Student: The target is a Bacillota protein of the NADPH-dependent FMN reductase family: MTKKIGILVGSLRKDSLNKIVAKQLAELFPADYTVSFIEIGDLPVYNEDLEIDGVESYNRFRKEMKEQDAYIFITPEYNRGMPASLKNAIDVGSRPWGESVWPGKPVLVGSVSPAGISGALANHQIRQSLVFGDSPVMAQPELYIDASKAIGEDGKVVPASVGFLQTIADSFVAFINKNSN

The starting design is a 67-residue minibinder: RPPTAKELEEFEALMERHREEFEEDLEEMIEEFQGENALTEEDIQAFEDFFEERMEEIRENFYASFQ

What is the site like?

Tutor: It mixes hydrophobic target residues, such as Ile117, Leu121 and Phe132, with polar ones, such as Arg80, His124 and Glu142. The binder covers it with two helices and their connecting loop. Every structure and change in binding here is predicted, and none is measured.

Student: What do H18L and A46L do?

Tutor: That mutant comes out far behind in the prediction. Binder His18 originally rests against target Val131 and Phe132, and Ala46 against target Arg80. With the leucines, no reliable binding position emerges, so contacts cannot explain the loss.

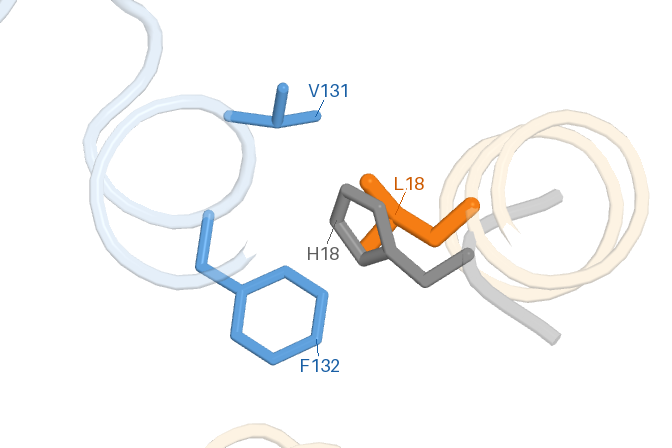
H18L beside target Val131 and Phe132, with the old side chain gray, the new one orange and target residues blue. These views use one predicted model apiece and draw its polar contacts as dashes; only those that persist from model to model count as bonds in the text.

Student: And A46W with R54A?

Tutor: They are expected to hurt badly, leaving the complex uncertain. Tryptophan may crowd target Arg80, while alanine removes the long side chain that reaches target Phe132. Either could be responsible.

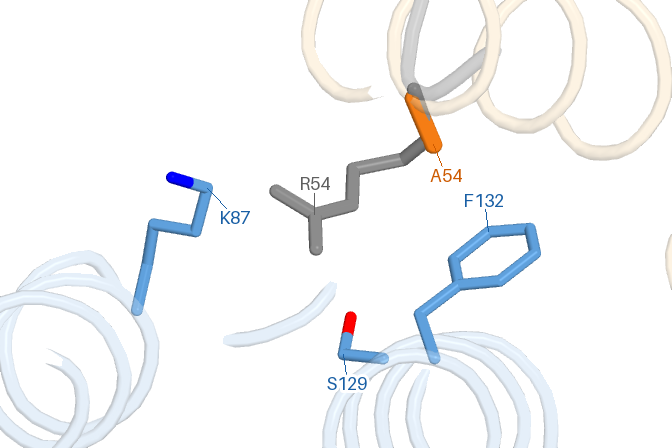
R54A overlaid on the earlier pose, with target Lys87, Ser129 and Phe132.

Student: What about M29D and F33V?

Tutor: The mutant is predicted to bind far worse, with no dependable placement. Binder Met29 and Phe33 normally cover target Ile117, Ala120, Leu121, His124 and Tyr144. A charge and a shortened side chain probably suit that largely hydrophobic patch poorly.

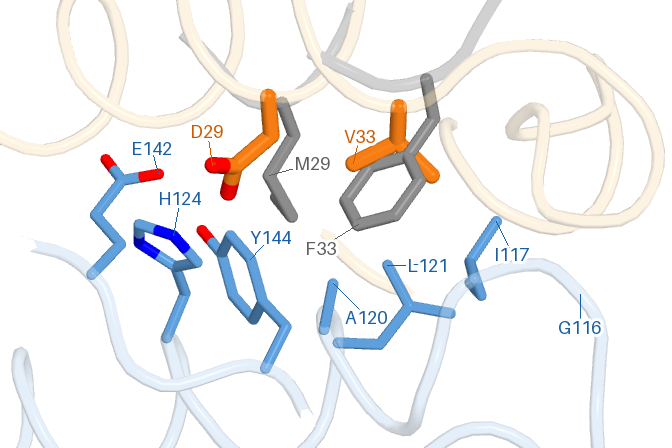
M29D and F33V overlaid on the earlier pose, near target Ile117, Ala120, Leu121 and Tyr144.

Student: How do E21Y and D25S fare?

Tutor: They come out far ahead in the prediction, and this mutant replaces the start as the working design. In the binder's first helix, Glu21 only grazes target Val131, whereas Tyr21 lies against target Arg127, Gln128 and Val131. Ser25 keeps aspartate's hydrogen bond to target His124. Binder His18, Phe50 and Phe51 also gain contact with target Gln128. The ring's broader packing plausibly helps, though neither mutation is isolated.

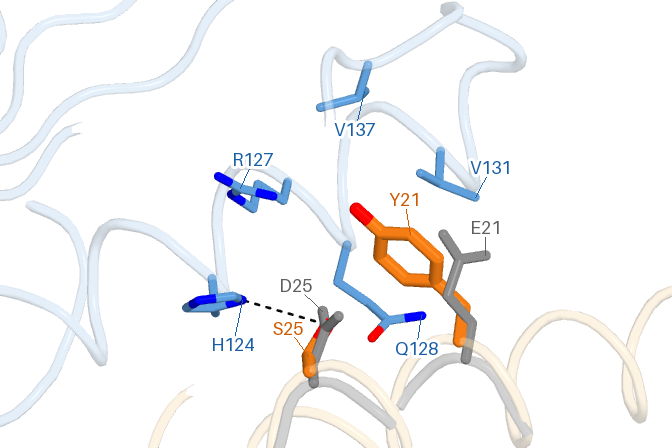
E21Y and D25S with target His124, Arg127, Gln128 and Val131.

Student: What happens with F47V and F50I?

Tutor: The pair underperforms severely in silico. These second-helix rings cover target Met82, His124, Gln125 and Gln128. Smaller, branched side chains may leave gaps, but the mutant's placement is too uncertain to tell.

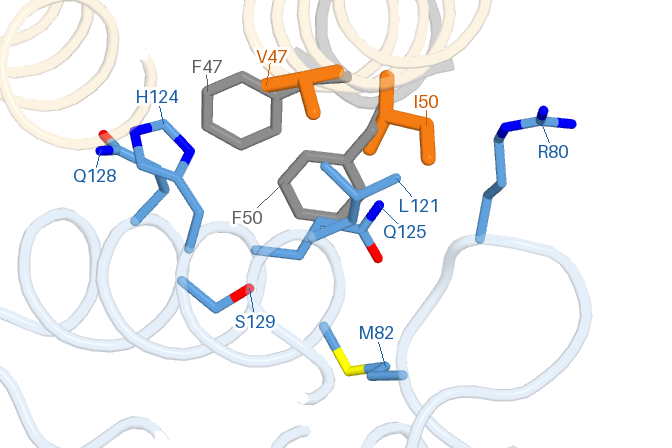
F47V and F50I near target Met82, His124, Gln125 and Gln128.

Student: And F50W with R54F?

Tutor: This mutant is predicted to bind better and becomes the working design. Trp50 keeps phenylalanine's contacts with target Met82, Gln125 and Gln128. Phe54 retains target Phe132, adds Gln128 and Ser129, and removes a positive charge near target Lys87. Better packing and less repulsion may both contribute.

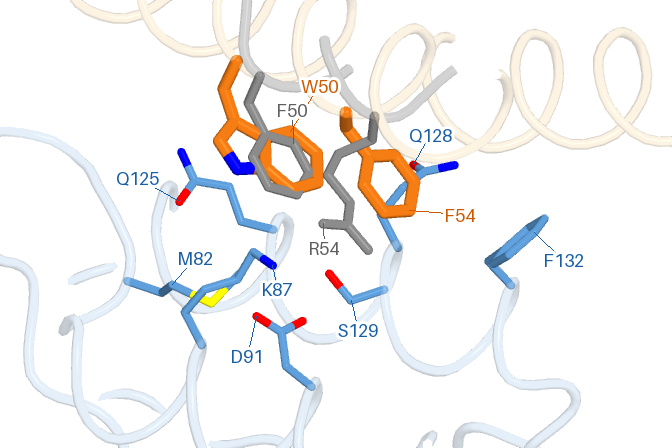
F50W and R54F among target Met82, Lys87, Gln128, Ser129 and Phe132.

Student: What do M29L and I58K change?

Tutor: Predicted binding stays about level, so neither is kept. Leu29 holds target Ala120 and His124 but loses Leu121. Lys58 touches target Phe132 as isoleucine does, presumably through its hydrocarbon stem.

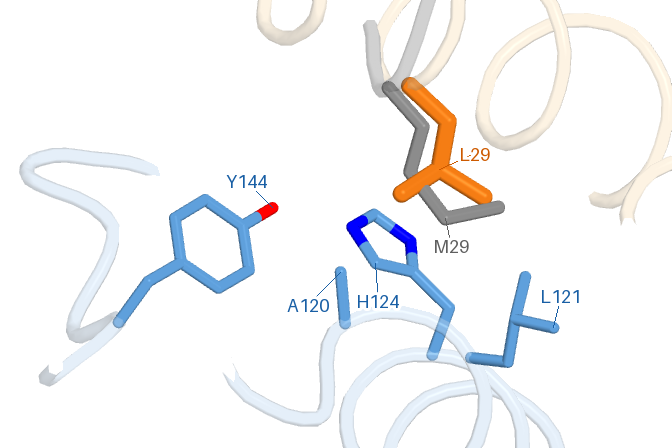
M29L with target Ala120, Leu121, His124 and Tyr144.

Student: Suppose M29L comes with E28R?

Tutor: The computed result is essentially a tie, and the working design stands. Arg28 turns a like-charge pairing with target Glu142 into a salt bridge, while Leu29 again loses target Leu121. The bridge brings no evident net benefit, perhaps because water competes for those charges.

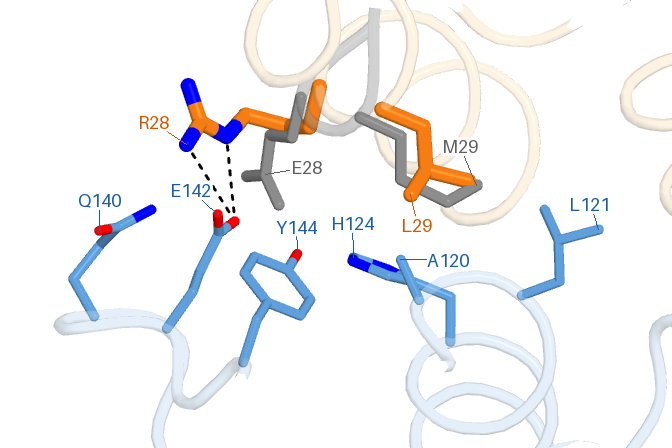
E28R and M29L near target Leu121, His124 and Glu142.

Student: How about F33R and D43P?

Tutor: They are computed to be strongly unfavorable. In the binder's loop, Arg33 hydrogen-bonds to the backbone of target Ile117 but gives up the ring's contacts with target Ala120 and Tyr144. Pro43 still touches target Arg80, without aspartate's salt bridge, and may also disturb the second helix.

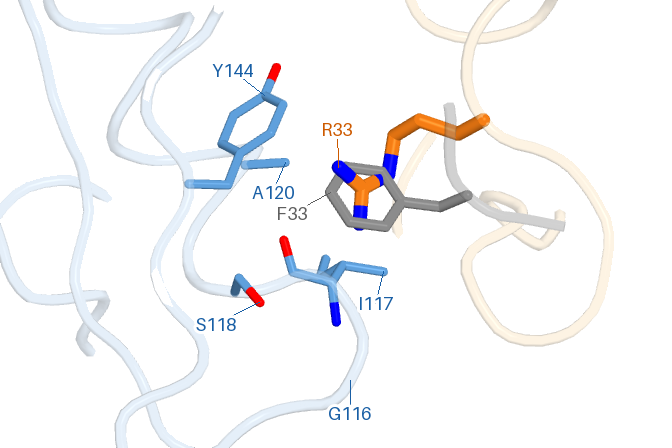
F33R beside target Ile117, Ala120 and Tyr144.

Student: What comes of H18Q and E32R?

Tutor: They are expected to help, and both join the working design. Gln18 keeps the backbone hydrogen bond with target Gln128 and adds another hydrogen bond to it, retaining target Phe132 but leaving Val131. Arg32 lies against target Tyr144 as glutamate does, without placing a negative charge near target Glu142. Either change could account for the gain.

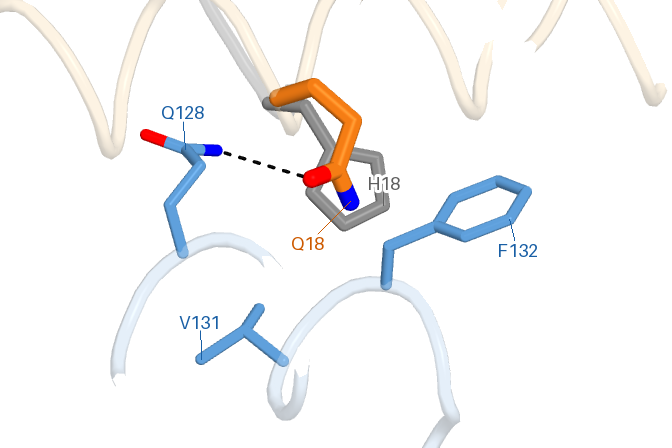
H18Q with target Gln128, Val131 and Phe132.

Student: And I58K with N61E?

Tutor: The prediction hardly moves, so both are set aside. Lys58 preserves the contact with target Phe132, and Glu61 the one with target Trp97, although its charge now sits near target Asp91.

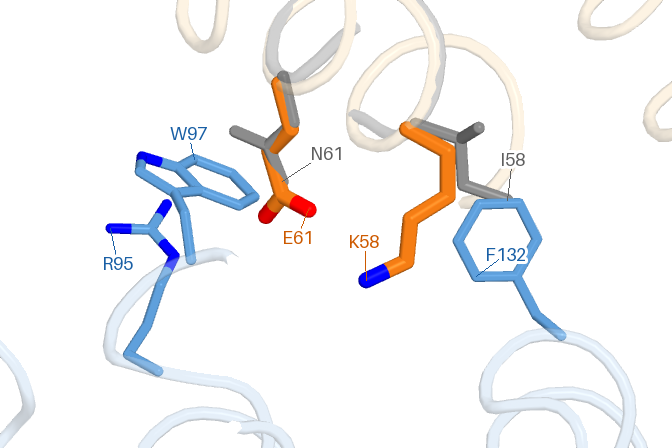
I58K and N61E near target Arg95, Trp97 and Phe132.

Student: What if N61E accompanies E28Q?

Tutor: That mutant performs about the same in silico and is not adopted. Gln28 removes the like charge near target Glu142, Glu61 only brushes target Arg95 and Trp97, and binder Glu57 loses its salt bridge to target Lys87. These effects may be small or may cancel.

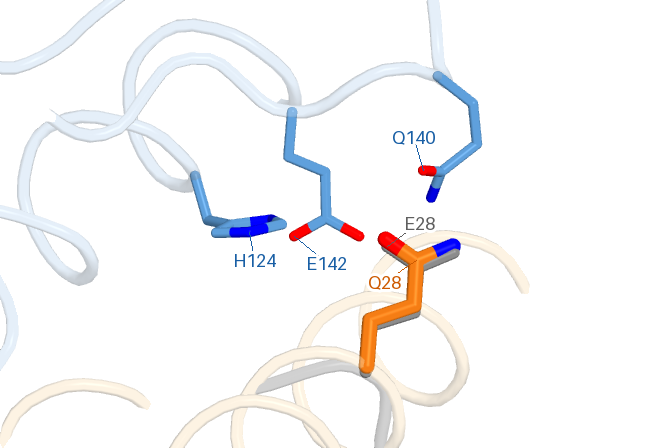
E28Q beside target His124, Gln140 and Glu142.

Student: What about L8E and M29L?

Tutor: They are computed to be roughly neutral, leaving the working design unchanged. Binder position 8 makes no lasting target contact either way, and Leu29 again drops target Leu121, suggesting that this contact is dispensable.

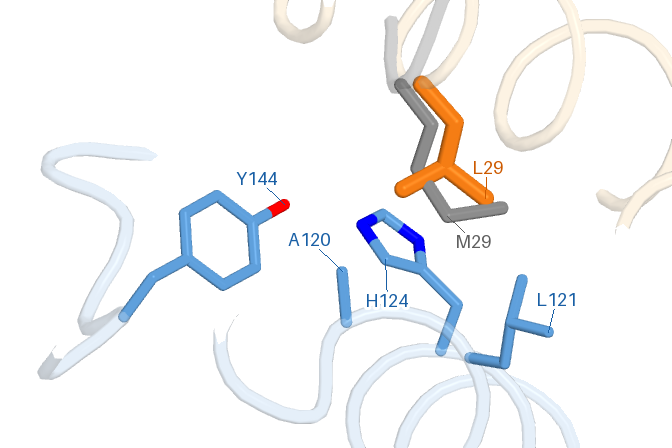
M29L near target Ala120, Leu121 and His124.

Student: How do E28H and F33H compare?

Tutor: They come out about even in the prediction and are not kept. His28 replaces the like-charge pairing with a hydrogen bond to target Glu142, while binder Ser25 loses its bond to target His124. His33 preserves phenylalanine's contacts with target Ile117, Ala120 and Tyr144, so another flat ring may serve there.

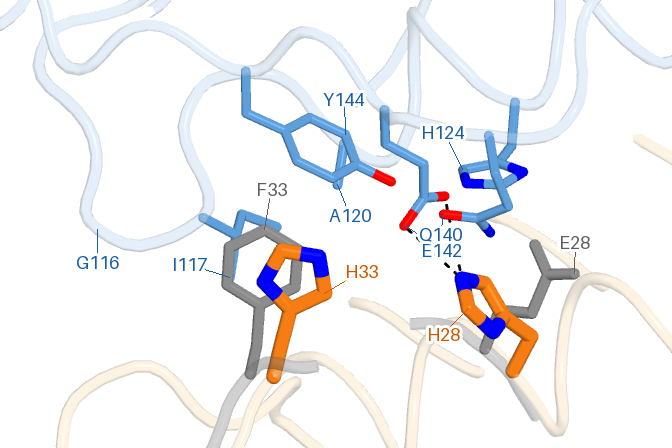
E28H and F33H with target Ile117, Ala120, Glu142 and Tyr144.

Student: And L14M with E57Q?

Tutor: No clear change in binding is expected, and the working design stays. Met14 meets target Phe132 as leucine does. Gln57 gives up both attraction to target Lys87 and repulsion from target Asp91, possibly an even trade.

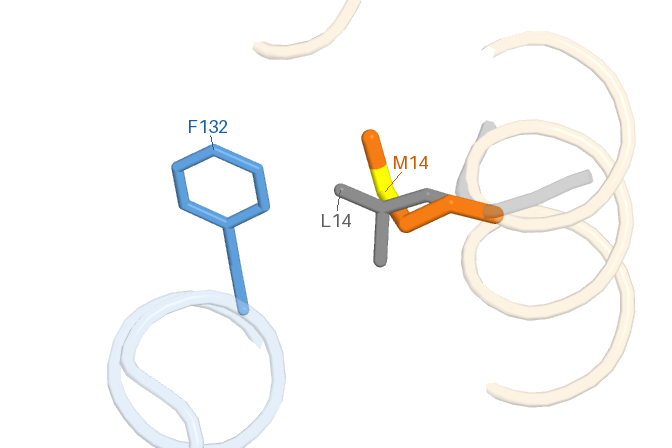
L14M beside target Phe132.

Student: What do Y21W and F33V do?

Tutor: The mutant is predicted to bind much worse. Trp21 touches the same target residues as tyrosine, but Val33 loses target Ala120, and binder Arg32 leaves target Tyr144. Losing the loop's ring is a plausible cause, though the bulkier tryptophan cannot be excluded.

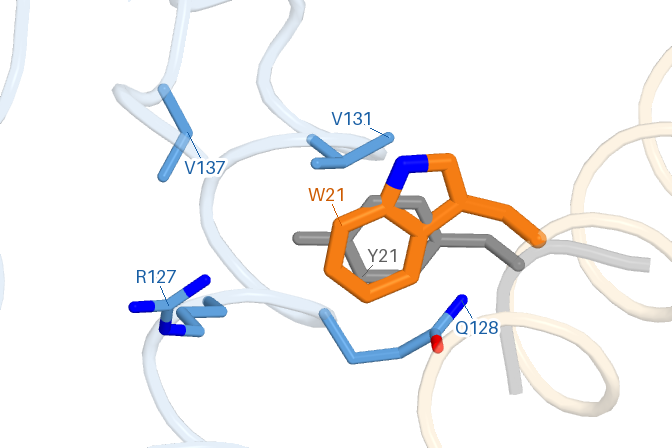
Y21W with target Arg127, Gln128, Val131 and Val137.

Student: Which design is best overall?

Tutor: The working design carrying H18Q, E21Y, D25S, E32R, F50W and R54F, which has a confidently modelled interface and is predicted to bind far better than the start: RPPTAKELEEFEALMERQREYFEESLEEMIERFQGENALTEEDIQAFEDWFEEFMEEIRENFYASFQ

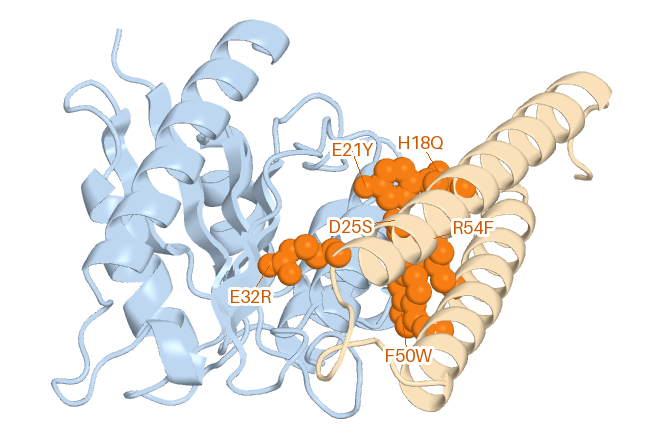
The final complex, with the target pale blue, the binder pale orange and side chains that differ from the start as orange spheres.

Student: So what does this target want from a binder?

Tutor: The mutations come in pairs, so individual roles are inferred. The predictions favor aromatic binder residues, Tyr21, Phe47, Trp50 and Phe54, around the target stretch from His124 to Phe132. They also favor a ring at binder position 33 against target Ile117, Ala120 and Tyr144, with hydrophobic methionine or leucine at 29.

Among the binder's polar residues, the favored design has Gln18 hydrogen-bonding to target Gln128, Ser25 to target His124, and Asp43 pairing with target Arg80. It also sheds like-charge pairings at binder positions 32 and 54, whereas the charge changes at 28, 57, 58 and 61 make little net difference.

The predictions disfavor mutants that replace the binder's rings at 33, 47 and 50 with non-aromatic side chains. Aspartate at 29, proline at 43 and bulk at 46 also deserve caution, since each appears only in mutants computed to bind far worse.